# Mutating a minibinder against the ribonuclease P protein component

The target is the ribonuclease P protein component from Acidobacteriota.

Target sequence: MEFAGRFRAARQGDHVVPECPPRPLSDRASGLDIRIWARPGATLPLLLVNASRKQGRAVHRNLFRRRVRMAFLAVLRSTPEFAPFSGVLWVRPARGVQGGCNLPYAEIEAHLSAALRRWMAR

Starting binder: MSEEEKKFLEKAEGMKEDEVSDIGRHVVLGSPDIKNAKTGKELREVLEKDPELLKALAAIAAD

Predicted structure:
């Protein structure tokens, strides 16, 4: 099931648990959309990064893909609880955020770590 | 397999080399075979063997 689906409303109206964590102001400024789901039978994770031509020039999109890869690997190395992760991690710049492929590395790393922590806590 | 995934598989077989390359750029880690695919037939073969990769790429294409 898609990452967003695990937050589906199961309760009455507006007092249900949020579909996703609240979007902090820095999250909008940082501009990532992160989805995670299971990959049955896999022993290694699958990382996809969607950076459309609308997100910038090819050199900037390629740099973004490399930074996400580096940040993901760094998070796995620094957080032993994440070592068993073998699912799918799908990352893109959030819609409506200009310059999303130019996000600071530290913000990418922080958002990946937070998303993986929520996934593993399930 | 969803209809979206079936449609993407059919579309993949007809892709030109540059389109196959563009698809492969989305995969940053976890599928070395997709990086080696040069034809639409090769891309389809990779996707048929990796259902969650197919699901992810079909979702990107639908986006």
């Amino acid at each position: 099931m898609e990452f967003a689906g695990r937050f589906r409303a199961a309760r009455q109206g507006d007092h249900v648990v949020p579909e996703c964590p609240p979007r902090p102001l820095s999250d909008r400024a940082s501009g990532l959309d992160i989805r995670i789901w299971a990959r049955p039978g896999a022993t290694l994770p699958l990382l996809l990064v969607n950076a459309s031509r609308k997100q910038g020039r090819a050199v900037h999109r390629n740099l973004f893909r490399r930074r996400v890869r580096m940040a993901f690997l760094a998070v796995l190395r620094s957080t032993p609880e994440f070592a068993p992760f073998s699912g799918v991690l799908w990352v893109r710049p959030a819609r409506g955020v200009q310059g999303g492929c130019n996000l600071p590395y530290a913000e990418i790393e922080a958002h990946l770590s937070a998303a993986l922590r929520r996934w593993m806590a399930r | 397999m969803s209809e979206e995934e079936k449609k993407f598989l059919e579309k993949a077989e007809g892709m030109k080399e540059d389109e196959v390359s563009d698809i492969g750029r989305h995969v940053v880690l976890g599928s070395p075979d997709i990086k080696n695919a040069k034809t639409g037939k090769e891309l389809r073969e990779v996707l048929e063997k990796d259902p969650e990769l197919l699901k992810a790429l079909a979702a990107i294409a639908a986006d």

Every structure and every effect on binding described here comes from computation, not from measurement.

## The binder's central loop and C-terminus

The first design changes L to Y at position 29. This loop leucine makes a backbone hydrogen bond with target L47 and rests against target L47, F72 and L73. The mutation is predicted to stabilize the complex. Tyrosine keeps all of those contacts and also reaches target P45, so the larger ring probably covers this hydrophobic patch more fully. This design becomes the current lead, and Y29 is carried forward.

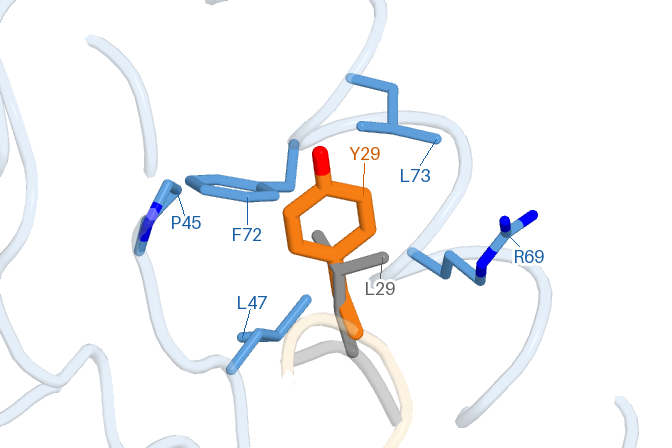
L to Y at position 29, with the old side chain in gray, the new one in orange and target P45, L47, R69, F72 and L73 in blue. Only one of the repeated predictions is pictured each time, with dashes for its possible hydrogen bonds; a bond that most other predictions lack is treated as absent in the text.

Next is D to Q at position 63, the binder's C-terminal residue, which forms a salt bridge with target R92 and a hydrogen bond with target N50. Strong destabilization is predicted. The binder shifts, and glutamine lies against target P21 and W90 instead, while binder E52 loses its hydrogen bond to target W37. The negative charge may be what anchors this end of the chain.

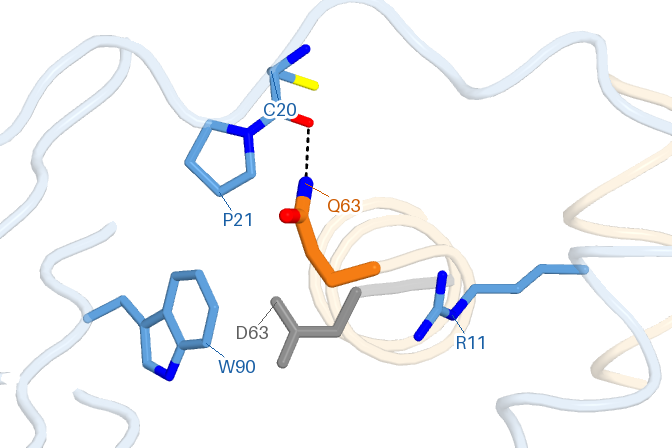
D to Q at position 63, with the old binder overlaid on the new pose, near target R11, C20, P21 and W90.

Back in the loop, a design tries V to Q at position 28. The valine pairs its backbone with target L47 and sits among target L47, V49, R65 and R69. This is predicted to destabilize the complex severely. The local contacts don't explain why, since glutamine keeps the same neighbors and hydrogen bonds to R69. The cost may lie in binder helix 5, where K55, A56 and A59 lose contacts with target W37 and W90.

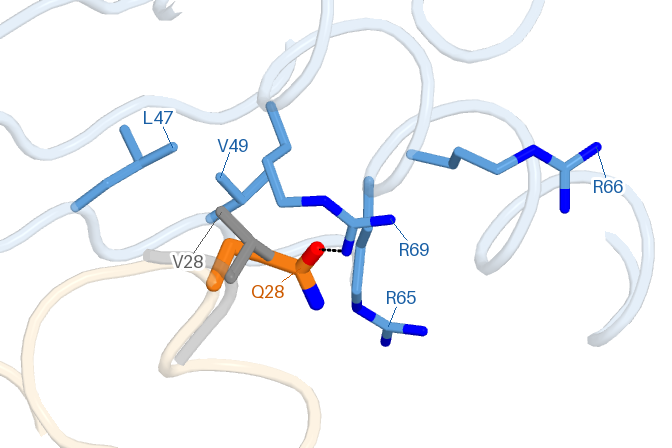
V to Q at position 28, among target L47, V49, R65 and R69.

## Helix 2, the adjoining loop and helix 5

With H to N at position 26, the mutation falls on a helix 2 residue whose backbone hydrogen bonds to that of target V49. The complex is predicted to be far less stable than with the current lead. Asparagine retains the backbone bond and adds a hydrogen bond to target R65, but helix 5 again loses contacts with target W37 and W90. The local gain seems too small to pay for that.

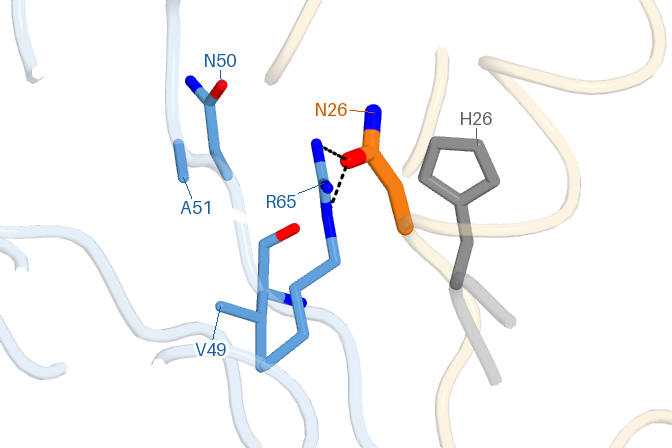
H to N at position 26, beside target V49, N50 and R65.

In helix 5, A to L at position 56 replaces an alanine that nestles against target W37 and L48 and hydrogen bonds through its backbone to target W90. Leucine is predicted to destabilize the complex greatly. The binder can no longer be placed reliably, so there are no new contacts to interpret. A reasonable guess is that this space fits a methyl group but not a leucine.

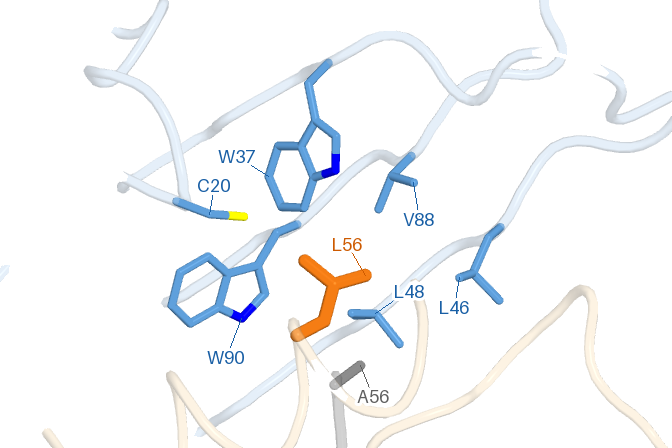
A to L at position 56, with target W37, L46, L48, V88 and W90.

The next mutation is S to V at position 31, where the loop serine only grazes target L46. The prediction is a large loss of stability. Valine makes just faint contact with target R39 and L46, yet the binder moves and its L57 comes away from target L48, along with other helix 5 losses. A beta-branched residue may favor a different loop shape, which would matter even with little direct contact.

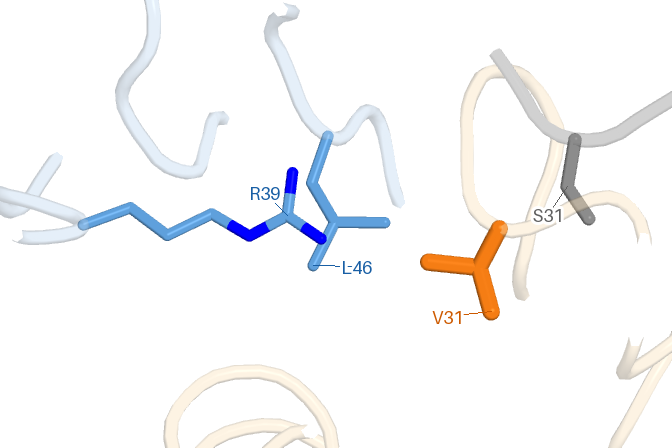
S to V at position 31, near target R39 and L46.

Another design puts R to Y at position 25 in helix 2, where the arginine lies alongside target R65. Predicted stability is essentially unchanged. Tyrosine stays against R65 and adds a hydrogen bond to target N62. That bond may merely replace one with water, as often happens at the edge of an interface. The current lead keeps R25.

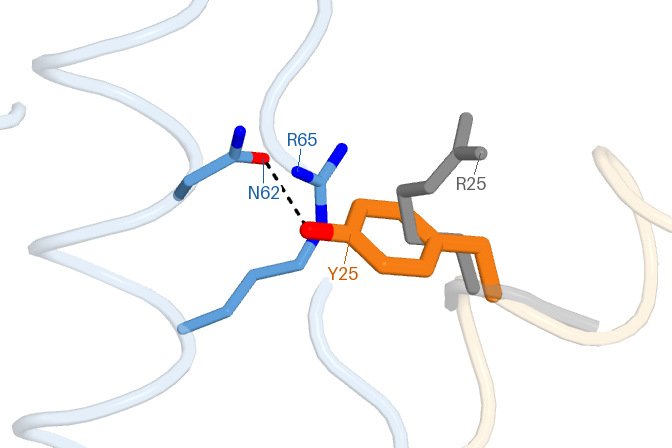
R to Y at position 25, beside target N62 and R65.

G to F at position 30 alters a loop glycine that lightly brushes target P45 and L46. This is predicted to destabilize the complex sharply, and no dependable binding arrangement emerges. Glycine needs little room and allows backbone angles that other residues resist, so either crowding or a distorted loop could be responsible.

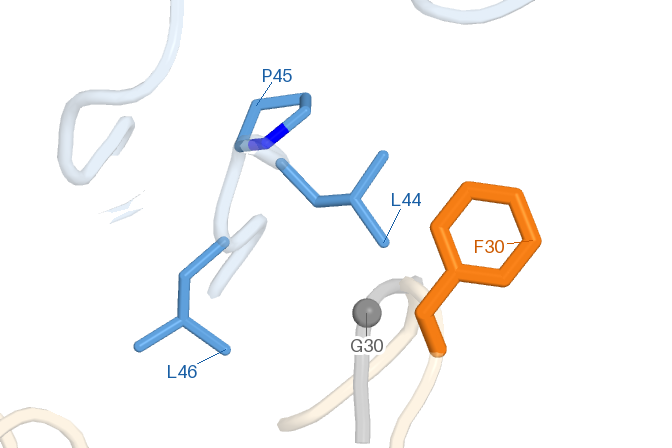
G to F at position 30, next to target L44, P45 and L46.

Then comes H to D at position 26, again replacing the histidine that pairs its backbone with target V49. The modelled complex is strongly destabilized. Aspartate keeps the pairing and gains a salt bridge with target R65 and a hydrogen bond with target N50, and further salt bridges appear elsewhere. However, binder D50 loses its bridge to target R39, and binder E52 and K55 lose contacts with target W37. As with asparagine, engaging R65 from here may pull the binder off a better seat.

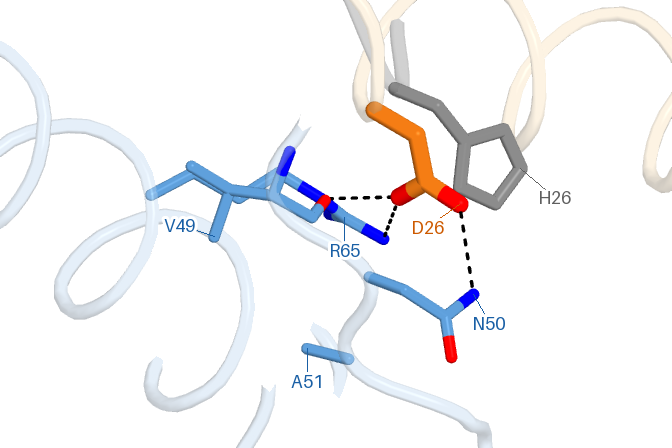
H to D at position 26, beside target V49, N50 and R65.

The glutamate replaced in E to F at position 52 hydrogen bonds to target W37 and leans on both W37 and R39. A large destabilization is predicted. Phenylalanine lies against target R39 and P40, away from W37, and binder A56 and A59 lose their contacts with target W90. The ring cannot stand in for the carboxylate as a hydrogen bond acceptor, which probably leaves helix 5 less well aligned.

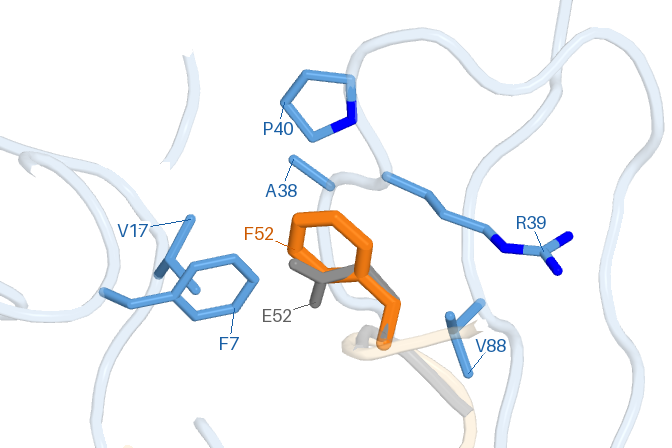
E to F at position 52, with the old binder overlaid on the new pose, near target A38, R39, P40 and V88.

V to I at position 27 adds a carbon to a loop residue that rests on target L48. It is predicted to destabilize the complex markedly. The binder shifts, and isoleucine makes a backbone hydrogen bond with target V49 in place of the L48 contact. Binder V28 also parts from target R65. The fit seems tight enough that even a conservative enlargement displaces the loop.

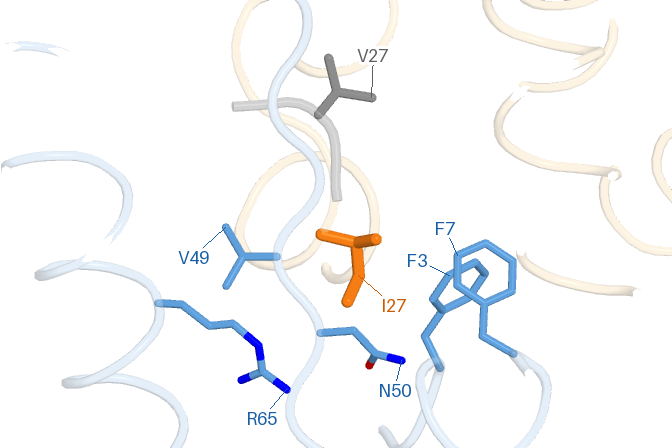
V to I at position 27, with the old binder overlaid on the new pose, near target V49, N50 and R65.

A charge reversal, R to E at position 25, changes the arginine that flanks target R65. The complex is predicted to be about as stable as before. Glutamate does form a salt bridge with R65, but the cost of stripping water from the charges may cancel the benefit. The mutation is not kept.

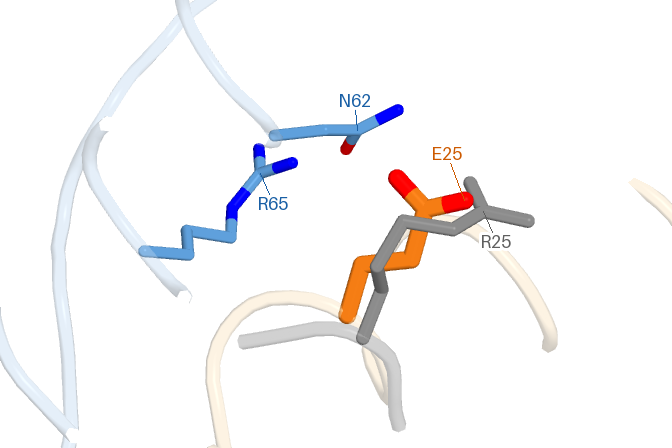
R to E at position 25, beside target N62 and R65.

## The helix face over target W90

I to E at position 60 puts a charge where isoleucine meets target L48, N50 and W90. The predicted result is a much less stable complex. Glutamate hydrogen bonds to N50 and still touches W90, but it gives up L48, and binder D63 loses its own bond to N50. Lost hydrophobic contact and a partly buried carboxylate are plausible causes.

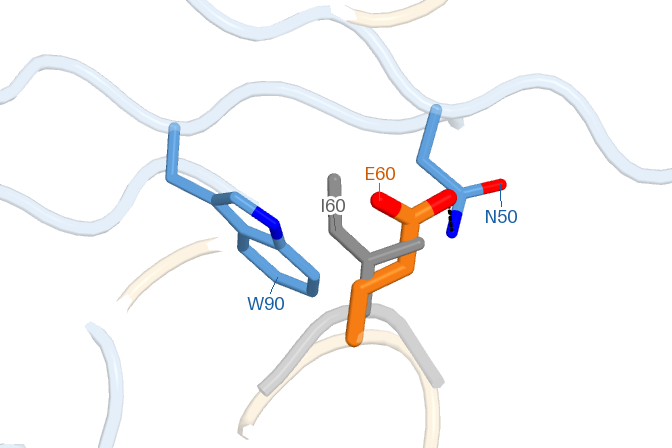
I to E at position 60, with the old binder overlaid on the new pose, near target N50 and W90.

Next door, A to M at position 59 lengthens a side chain that touches target W90. This mutation is predicted to stabilize the complex. Methionine spans both target W37 and W90, and binder H26 gains a further hydrogen bond to the backbone of target V49. A flexible, sulfur-containing chain suits aromatic faces, and here it probably adds coverage without displacing the helix. The design with Y29 and M59 is now the current lead.

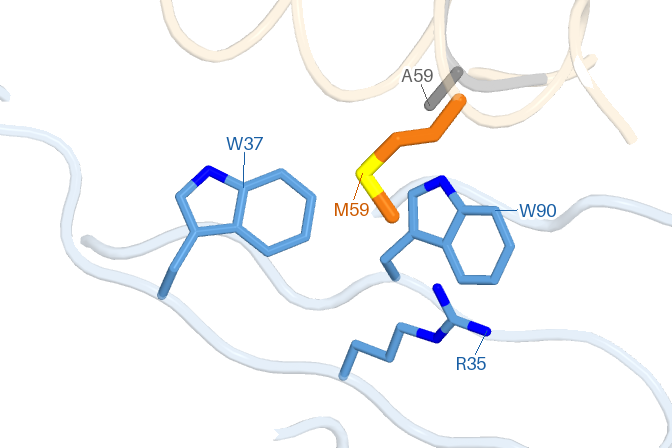
A to M at position 59, with target R35, W37 and W90.

## Along the target's strands and their flanks

H to N at position 26 is now tried with M59 present. The histidine has both its backbone pairing and the added hydrogen bond to target V49. The mutation is predicted to destabilize the complex. Asparagine again bonds to target R65, while the links from binder D50 to target R39 and from binder E52 to target W37 disappear. New salt bridges to target R53 apparently do not make up the difference.

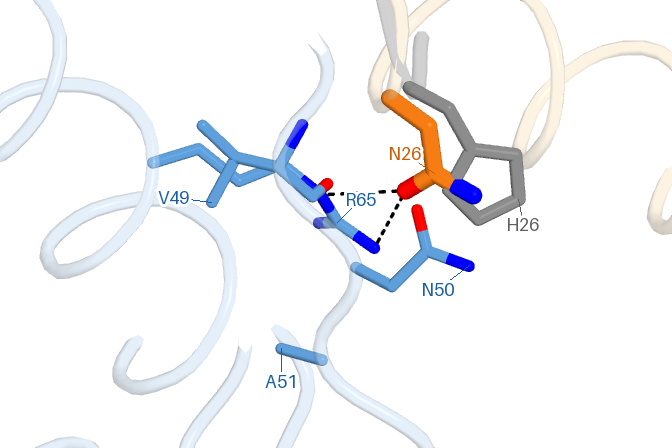
H to N at position 26, with target V49, N50, A51 and R65.

V to Q at position 28 also returns, with the valine still surrounded by target L47, V49, R65 and R69. Predicted stability stays about level with the current lead. Glutamine keeps those neighbors and hydrogen bonds to R69 as before, but this time helix 5 holds its contacts. M59 may steady the helix enough to tolerate the change, a reminder that a mutation's effect depends on its background. V28 stays.

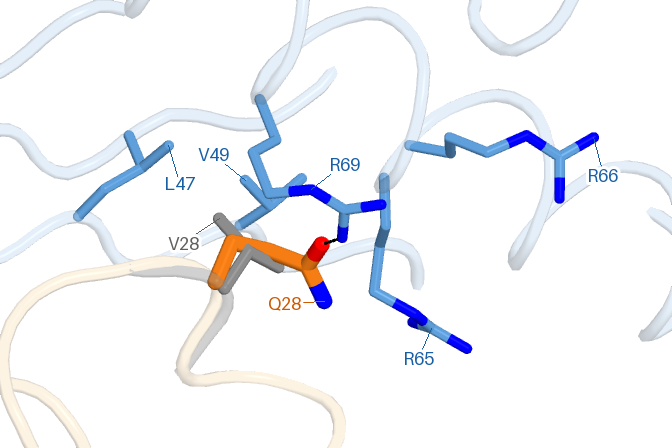
V to Q at position 28, with target L47, V49, R65, R66 and R69.

I to V at position 60 trims the side chain that contacts target L48, N50 and W90. Heavy destabilization is predicted. Valine reaches only W90, the binder shifts, and its E52 and K55 let go of target W37. Both valine and glutamate lose target L48, which suggests that this position needs reach as well as hydrophobic character.

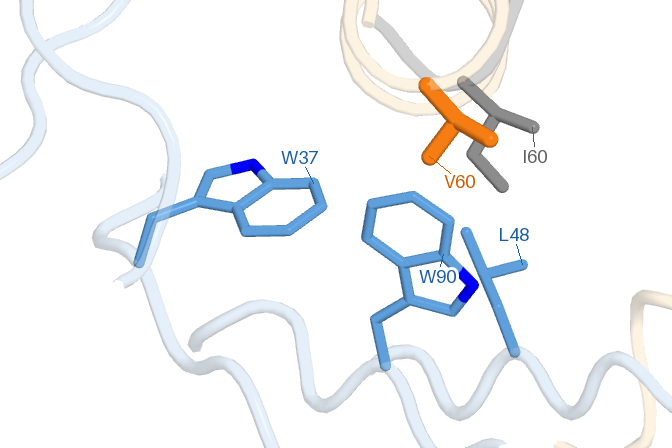
I to V at position 60, with the old binder overlaid on the new pose, near target W37, L48 and W90.

In the loop before helix 5, D to W at position 50 replaces the salt bridge partner of target R39. This is predicted to destabilize the complex greatly. Tryptophan finds no consistent contact with the target, and binder E52 separates from target W37. The charge pair probably tethers the start of the helix, a job that bulk alone cannot do.

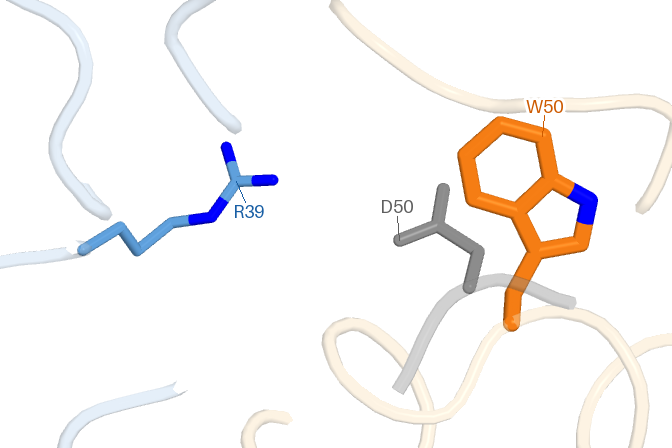
D to W at position 50, near target R39.

R to K at position 25 keeps the positive charge on the residue lying against target R65. No appreciable change in stability is predicted, and R25 is retained. Lysine only skims R65. With tyrosine and glutamate also neutral, this side chain appears to contribute little.

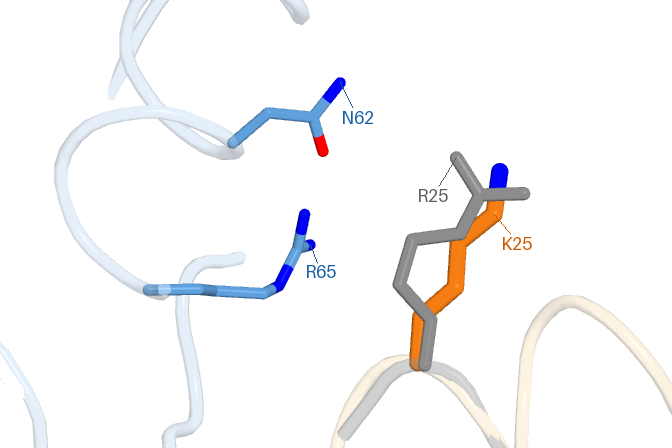
R to K at position 25, beside target N62 and R65.

## The whole interface

The best design combines L to Y at position 29 with A to M at position 59, and its complex is predicted to be far more stable than the starting one.

Final binder: MSEEEKKFLEKAEGMKEDEVSDIGRHVVYGSPDIKNAKTGKELREVLEKDPELLKALAMIAAD

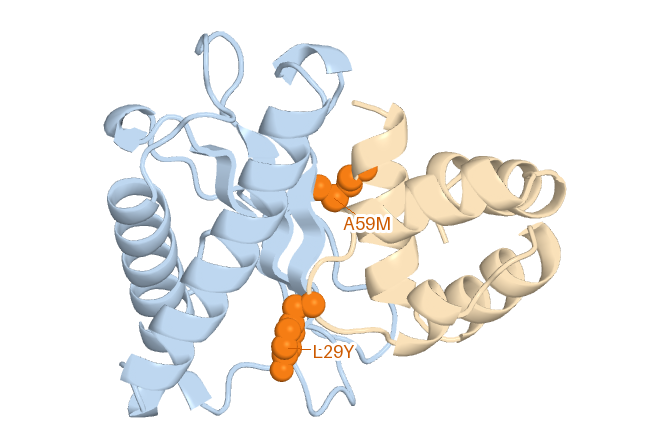
The whole final complex, with the target in pale blue, the binder in pale orange and binder Y29 and M59 as orange spheres.

The predictions favor a binder that holds two areas at once. In the first, the backbones of binder positions 26, 28 and 29 hydrogen bond to the target strand at L47 and V49. Histidine is preferred at 26, valine at 27, and tyrosine at 29, where it covers target P45, L47, F72 and L73. Valine is the safer choice at 28, since glutamine is tolerated only alongside M59. Binder G30 and S31 are best left small, while position 25 accepts varied chemistry.

In the second, helix 5 lies across target W37, L48 and W90. Here the predictions favor a tiny side chain at 56, a long, flexible hydrophobic one at 59, and the full reach of isoleucine at 60. Acidic residues frame this patch: binder D50 pairs with target R39, E52 with target W37, and D63 with target N50 and R92.

The changes to avoid are added bulk at 27, 30, 31 or 56, a shorter or charged residue at 60, and removal of those acids. New polar contacts to target N62, R65 or R69 bring no predicted gain in these designs. The favored mutations extend contact over hydrophobic target surface while leaving the existing contacts in place.